Researcher: The target is a cytochrome c domain-containing protein from Pseudomonadota: MGFTTRLRPLTVSLLLFSATAIQAEIPSPDSDESIAKGSELYMHFCTECHGKDGRALMDVISDATDLTDPDVYYNGSTREDIYRSISDGAGVGMPPWKTQLSDEQDIWHLVNFIRSLWTEEQRSAQ

The starting binder is a nanobody, numbered sequentially rather than by an antibody scheme: QVQLAETGGGLVQPGGARTLSCAASESISSFQMIGWYRQAPGKPRELVAEITPVGYASYGDSLKGRFTISRDNAANTVNLQMNNLAPEDTALYYCNAFAFINREARDYWGQGTQVTVSS

In silico complex, binder last:
């Protein structure tokens, strides 16, 4: 006496709905579509400080990071490290972008674009 | 090999308007940025306007909102509408395209088209 255990019929379905319907997937690092979207965002928001080529040398003497050299990144150069630097800012000169880039996928598109500036050897080392 | 051809230059009266057009030998959607620079005699080349494939536009600071860049994907051109022209707008106007080719940054330049605002 005490078989009250199995209230299964509908609650499991609702949990699956909540988890899968809202969360967008992180774009694949090799996606040409993601890199192109990242390029659009980069050209719009980032080139004033980092230059069109990501080297930060074309725009004057600047504290901006040379994005083509993952060894010089302030907070590291893993995909997650780059994401946090864009989202939350890095040092004094790189502001947080999470409010202006409100779609979380847009920051991942920028990460994928930035990594596309690296050599294949540099990408493999991460 | 990328080729850029500017048209629409010439002599214009002060306060006048003119549209420049840049035709590209490749799809204009293949460039990360395409737009216009100008160089007046004795001055460095300066940004006038540039635009991304999806339409983000940027303008040089000195233009006071008088110029508008646009894309025509059907004609494969990038156009610069110039309004309320003044003698200080007299310059050689160049089309420029920027792209990554095999991960290398490349700039492409047209020959330029002269705009002369008479006094």
């Amino acid at each position: 006496m005490g078989f009250t255990t199995r209230l299964r019929p509908l609650t499991v379905s609702l949990l699956l709905f909540s988890a899968t319907a809202i969360q967008a997937e992180i774009p694949s690092p090799d996606s040409d579509e993601s890199i192109a979207k990242g390029s659009e965002l980069y050209m719009h928001f980032c080139t004033e400080c980092h230059g069109k080529d990501g080297r930060a040398l074309m725009d004057v003497i600047s504290d901006a990071t040379d994005l083509t050299d993952p060894d010089v990144y302030y907070n590291g150069s893993t995909r997650e490290d780059i994401y946090r630097s864009i989202s939350d800012g890095a040092g004094v000169g790189m502001p947080p972008w999470k409010t202006q880039l409100s779609d979380e996928q847009d920051i991942w598109h920028l990460v994928n674009f930035i990594r596309s500036l690296w050599t294949e050897e540099q990408r493999s080392a991460q | 090999q990328v080729q850029l051809a500017e048209t629409g230059g010439g002599l214009v009266q002060p306060g006048g308007a003119r549209t420049l057009s840049c035709a590209a030998s490749e799809s204009i959607s293949s460039f990360q940025m395409i737009g216009w620079y100008r160089q007046a005699p004795g001055k460095p080349r300066e940004l006038v306007a540039e635009i991304t494939p999806v339409g983000y536009a940027s303008y040089g600071d000195s233009l006071k909102g008088r110029f508008t860049i646009s894309r025509d994907n059907a004609a494969n051109t990038v156009n610069l509408q110039m309004n309320n022209l003044a003698p200080e707008d007299t310059a050689l106007y160049y089309c420029n395209a920027f792209a990554f080719i095999n991960r290398e940054a490349r700039d492409y330049w047209g020959q330029g088209t002269q705009v002369t605002v008479s006094s």

Where does it sit?

Modeller: Against the target's helical residues Glu40, Met43, His44, Phe113 and Leu117, and its loop residues Lys52 and Asp53. All structures and outcomes here are computed predictions, unchecked by experiment. Each candidate is compared with the parent, the best design so far.

Researcher: In CDR3, Phe100 rests on target Asp53, Phe113 and Leu117, while Arg103 lies near the like-charged target Arg123. I claim Phe100Tyr with Arg103Tyr binds better. Do you agree?

Modeller: No, predicted binding is far worse, with no reliable placement. A hydroxyl at 100 may suit that largely hydrophobic patch poorly, but either substitution could be responsible.

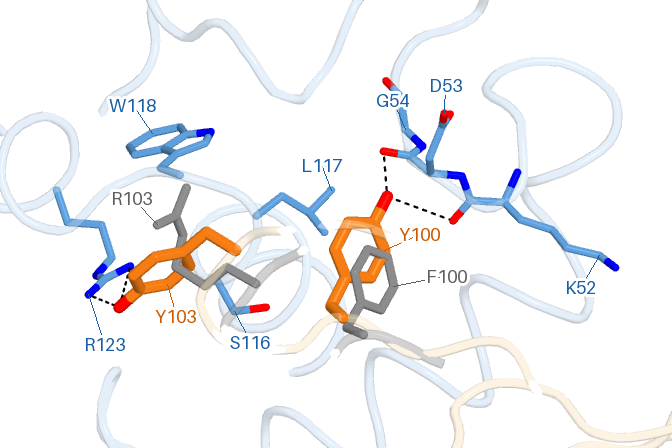
Phe100Tyr and Arg103Tyr near target Asp53, Leu117 and Arg123, with old side chains gray, new ones orange and target residues blue. Each close-up shows one of several predicted models, with close polar atoms joined by dashes; some don't hold up in repeat predictions, and the text doesn't count them.

Researcher: CDR2's Val54 lies against target Glu40 and hydrogen-bonds to it through the backbone. Suppose we combine Val54Asn with Phe100Leu. Is the binder poorer?

Modeller: No, it is predicted to be better, and becomes the parent. Asn54 keeps valine's contacts. Leu100 retains target Asp53 and Phe113 but releases Leu117, which binder Arg103 now meets, away from target Arg123. Reduced repulsion may contribute.

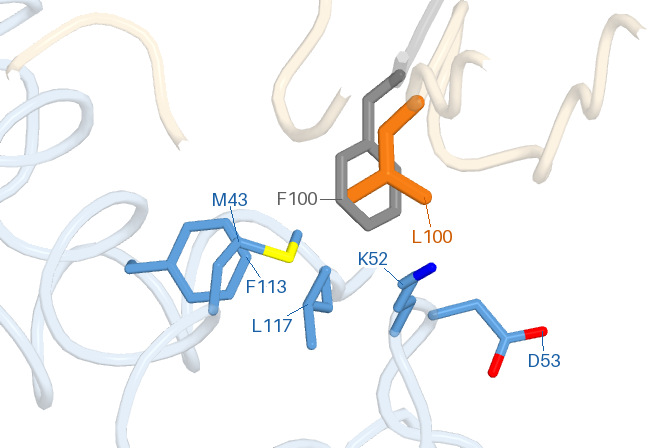
Phe100Leu beside target Asp53, Phe113 and Leu117.

Researcher: In CDR2, Glu50 forms a salt bridge with target Lys52, and Ser58 grazes target His44. Tell me whether Glu50Tyr with Ser58Tyr affects binding.

Modeller: It seems to: predicted binding weakens sharply, and the pose is uncertain. Tyrosine cannot balance the lysine's charge, and two new rings may crowd the interface.

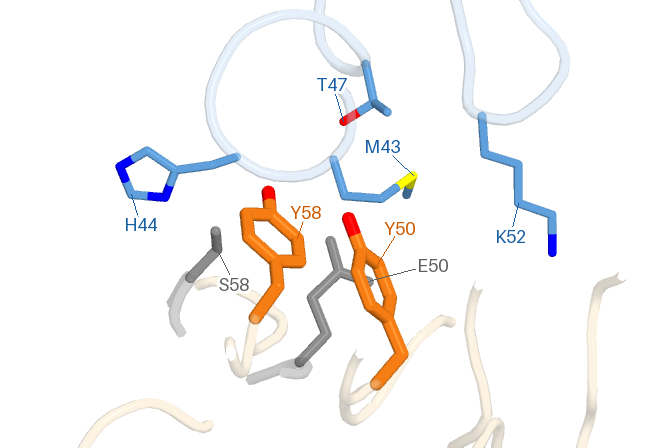
Glu50Tyr and Ser58Tyr near target His44 and Lys52.

Researcher: CDR2's Thr52 hydrogen-bonds to target Glu40, and CDR3's Ala105 brushes target Asp53. Is Thr52Asn with Ala105Asn likely to gain or lose affinity?

Modeller: Likely to lose a great deal, as no dependable complex emerges. Asparagine can donate a hydrogen bond, but perhaps not from the spot threonine's hydroxyl occupies. The effect of Ala105Asn cannot be separated out.

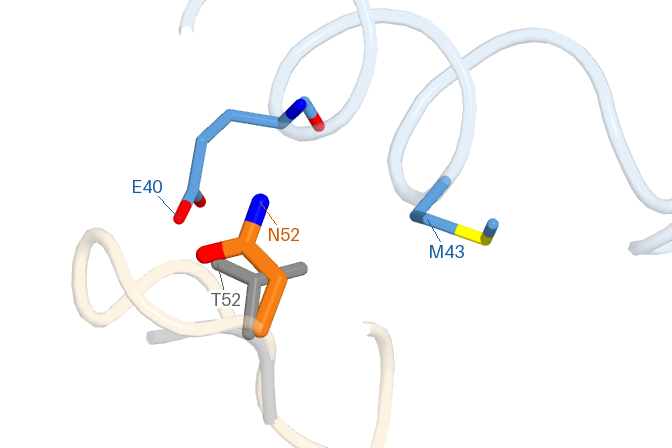
Thr52Asn, overlaid on the parent's pose, near target Glu40 and Met43.

Researcher: Say whether Glu50Tyr hurts or helps when paired with Gly55Tyr, at a CDR2 glycine that only skims target Glu40.

Modeller: The pair hurts badly in the prediction, leaving no clear binding mode. The salt bridge to target Lys52 is again impossible, though replacing glycine could also strain the loop.

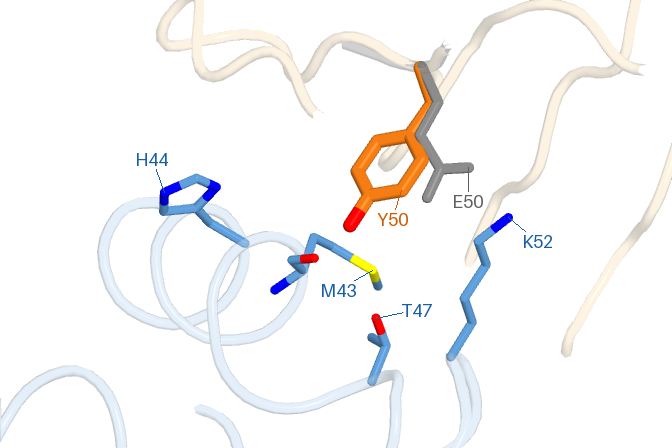
Glu50Tyr, overlaid on the parent's pose, near target His44 and Lys52.

Researcher: CDR2's Tyr56 covers target Glu40, Leu41 and His44, with Ser58 at the histidine's edge. My claim is that Tyr56Lys with Ser58Tyr improves binding.

Modeller: I disagree; modelled binding is much worse and the placement unreliable. Lysine might seem a match for the glutamate, but probably covers this helix surface less well. Ser58Tyr is also a suspect.

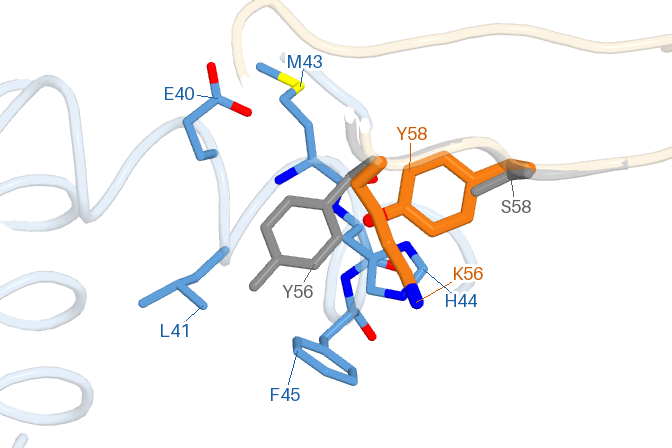
Tyr56Lys and Ser58Tyr, overlaid on the parent's pose, near target Glu40, Leu41 and His44.

Researcher: Suppose Glu50Asp and Thr52His replace the partners of target Lys52 and Glu40, respectively. Would the binder be poorer?

Modeller: Yes, far poorer by prediction, without a settled pose. Aspartate keeps the charge but may fall short of the lysine, while histidine may be too bulky for threonine's place.

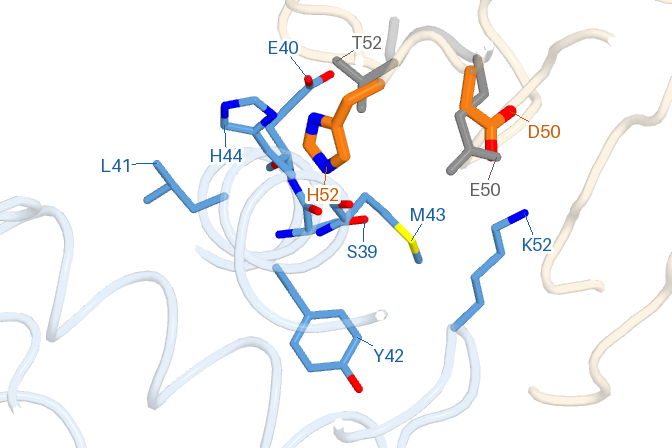
Glu50Asp and Thr52His, overlaid on the parent's pose, near target Glu40, Met43 and Lys52.

Researcher: Arg103 now lies along target Leu117, Trp118 and Thr119. Does Arg103Trp affect binding when joined by Glu50Asp at the salt bridge?

Modeller: Apparently so: computed binding drops steeply, and no trustworthy arrangement appears. The shortened acid is again a plausible cause, though rigid tryptophan may not follow the surface as arginine does.

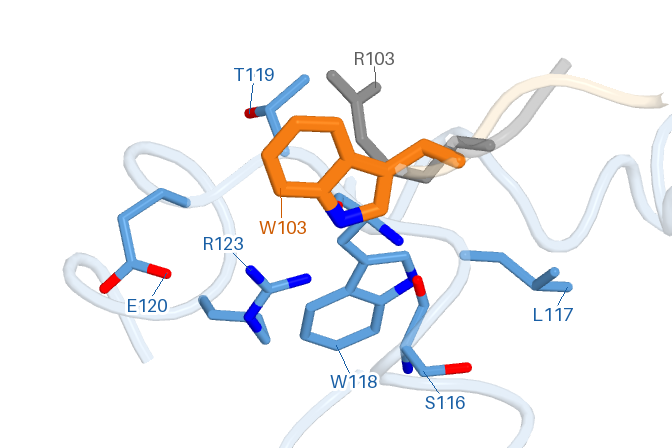
Arg103Trp near target Leu117, Trp118 and Thr119.

Researcher: In CDR3, Asn96 just reaches target Lys52, and Leu100 sits on target Asp53 and Phe113. Assess the affinity of Asn96Thr with Leu100Asp.

Modeller: A large loss is expected, with the binder's position unresolved. Asp100 would put a negative charge beside a carboxylate and an aromatic ring, which is the likelier problem.

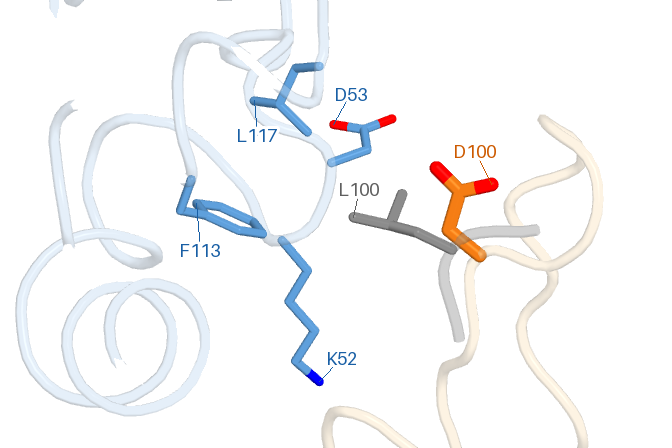
Leu100Asp, overlaid on the parent's pose, near target Asp53 and Phe113.

Researcher: CDR3's Phe98 spans target Met43, Lys52 and Asp53, and Tyr56 still covers target Glu40, Leu41 and His44. Does Tyr56Val with Phe98Leu hurt or help?

Modeller: It is predicted to hurt greatly, yielding no convincing complex. Both side chains stay hydrophobic but shrink, so either may leave a gap.

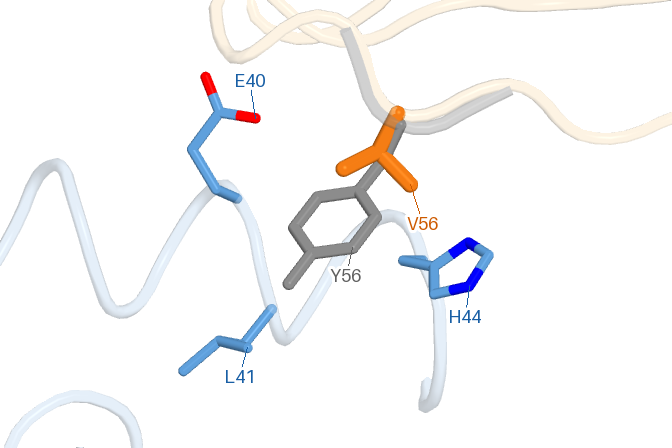
Tyr56Val, overlaid on the parent's pose, near target Glu40, Leu41 and His44.

Researcher: Take the same tyrosine, plus CDR3's Ile101, which has no lasting target contact. I claim Tyr56Leu with Ile101Val binds better. Agree?

Modeller: Agreed, predicted binding improves, making this the parent. Leu56 keeps target Glu40 and His44 but gives up Leu41, and binder Ser58 gains a hydrogen bond to that histidine. Leucine may leave room for this bond while reaching further than valine. Val101 remains out of contact, though an indirect effect is possible.

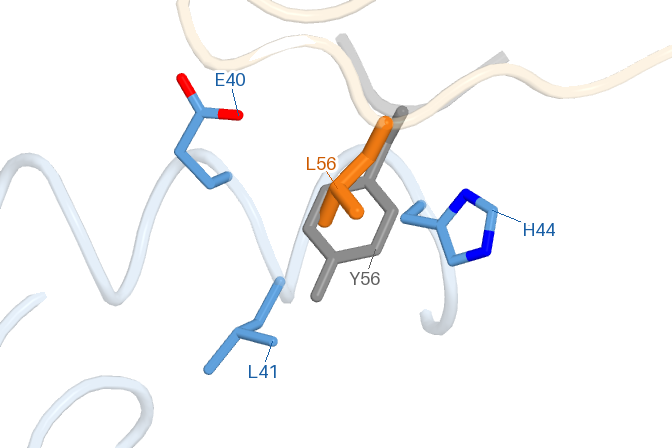
Tyr56Leu beside target Glu40, Leu41 and His44.

Researcher: CDR2's Pro53 leans on target Glu40, and Phe98 on target Met43, Lys52 and Asp53. With Pro53Leu and Phe98Arg, would binding be poorer?

Modeller: Yes, much poorer in the model, with no firm placement. Arginine would replace a hydrophobic ring with positive charge beside the target's lysine, although the proline's loss could also matter.

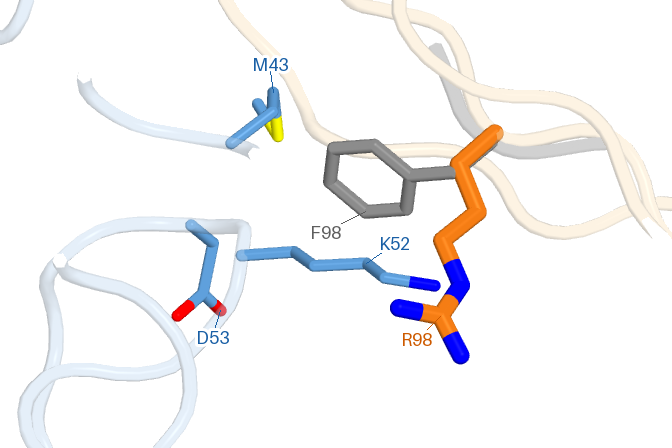
Phe98Arg, overlaid on the parent's pose, near target Met43, Lys52 and Asp53.

Researcher: CDR1's Gln32 touches target Met43, and Leu56 touches target Glu40 and His44. Tell me whether Gln32Tyr with Leu56Asn changes binding.

Modeller: It seems to: predicted binding falls a long way, and the pose is doubtful. Asparagine is near leucine's size but polar, so it may pack poorly; tyrosine might also crowd the target helix.

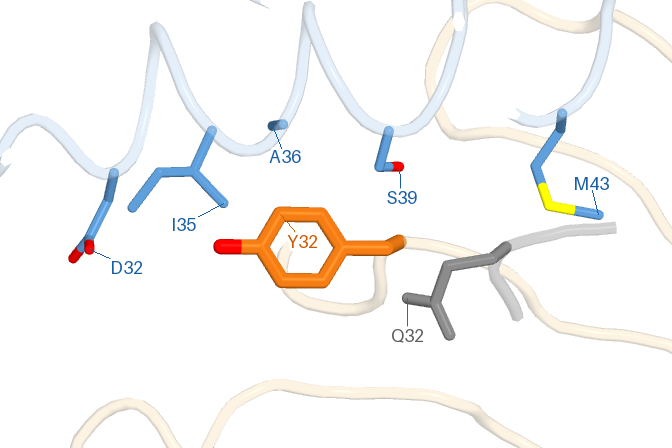
Gln32Tyr near target Ser39 and Met43.

Researcher: Pro53 and Asn54 both contact target Glu40, the asparagine with a backbone hydrogen bond. Would Pro53Leu with Asn54His gain or lose affinity?

Modeller: Likely neither; predicted affinity holds, and the parent stays. His54 keeps asparagine's contacts and adds a hydrogen bond to the glutamate, Leu53 bonds to it through the backbone, and binder Thr52 shifts its packing from target Glu40 to Met43. The contacts don't explain why nothing is gained. Leu53 being tolerated here points to Phe98Arg as the earlier trouble.

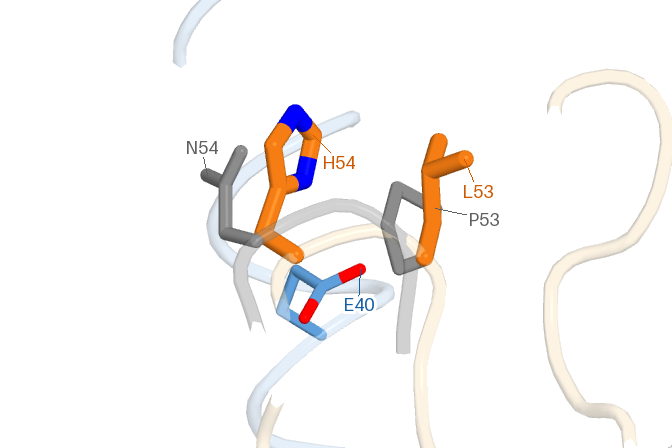
Pro53Leu and Asn54His beside target Glu40.

Researcher: In CDR1, Gln32 meets target Met43, and Met33 meets target Met43 and Lys52. Say whether Gln32Asn with Met33Leu hurts or helps.

Modeller: It helps, by prediction, and both are kept. Asn32 stays on the methionine and adds a hydrogen bond to target Ser39, while Leu33 preserves Met33's contacts. The shorter amide may align better with the serine, but the credit belongs to the pair.

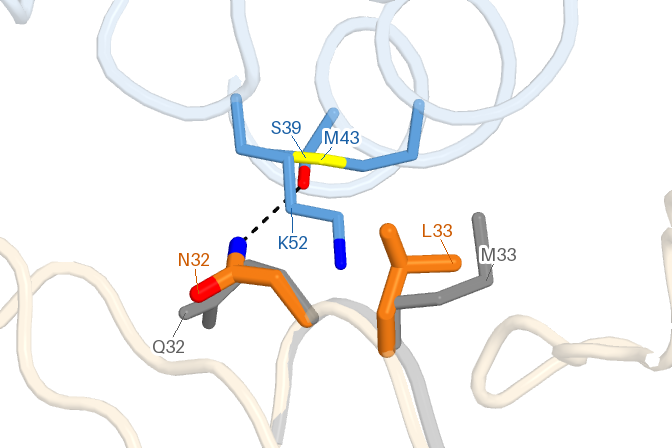
Gln32Asn and Met33Leu beside target Ser39, Met43 and Lys52.

Researcher: Which design is best overall?

Modeller: That last candidate, carrying Gln32Asn, Met33Leu, Val54Asn, Tyr56Leu, Phe100Leu and Ile101Val. Its interface is confidently modelled, and it is predicted to bind far better than the start.

Its sequence is: QVQLAETGGGLVQPGGARTLSCAASESISSFNLIGWYRQAPGKPRELVAEITPNGLASYGDSLKGRFTISRDNAANTVNLQMNNLAPEDTALYYCNAFALVNREARDYWGQGTQVTVSS

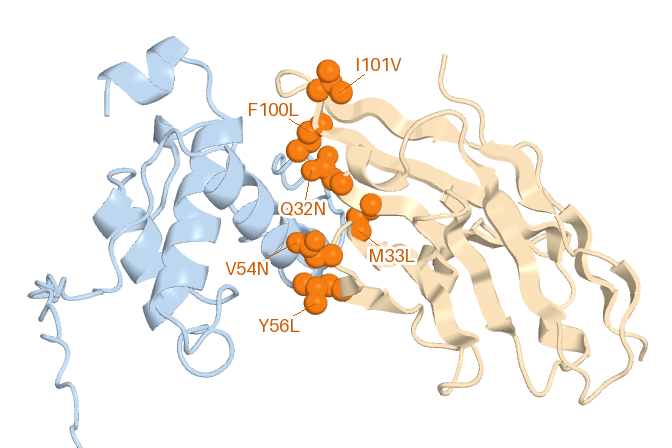
The final complex, with the target pale blue, the binder pale orange and side chains differing from the start as orange spheres.

Researcher: So what does this target want from a binder?

Modeller: The predictions favor Glu50 and framework Tyr37 engaging target Lys52, with Leu33 and Phe98 packed against that lysine and target Met43. Along the target helix, they favor compact polar side chains: Asn32 for Ser39, Thr52 for Glu40 and Ser58 for His44. Position 54 hydrogen-bonds to target Glu40 through the backbone and accepts several side chains. Leucine suits 56, against target Glu40 and His44, and 100, against target Asp53 and Phe113, while Arg103 covers target Leu117 through Thr119.

They argue against shortening or neutralizing Glu50, replacing Thr52 or Phe98, putting polar or charged groups at 56 or 100, and adding bulky rings at 32, 55, 58 or 103. Since substitutions always come in pairs here, each individual preference remains an inference.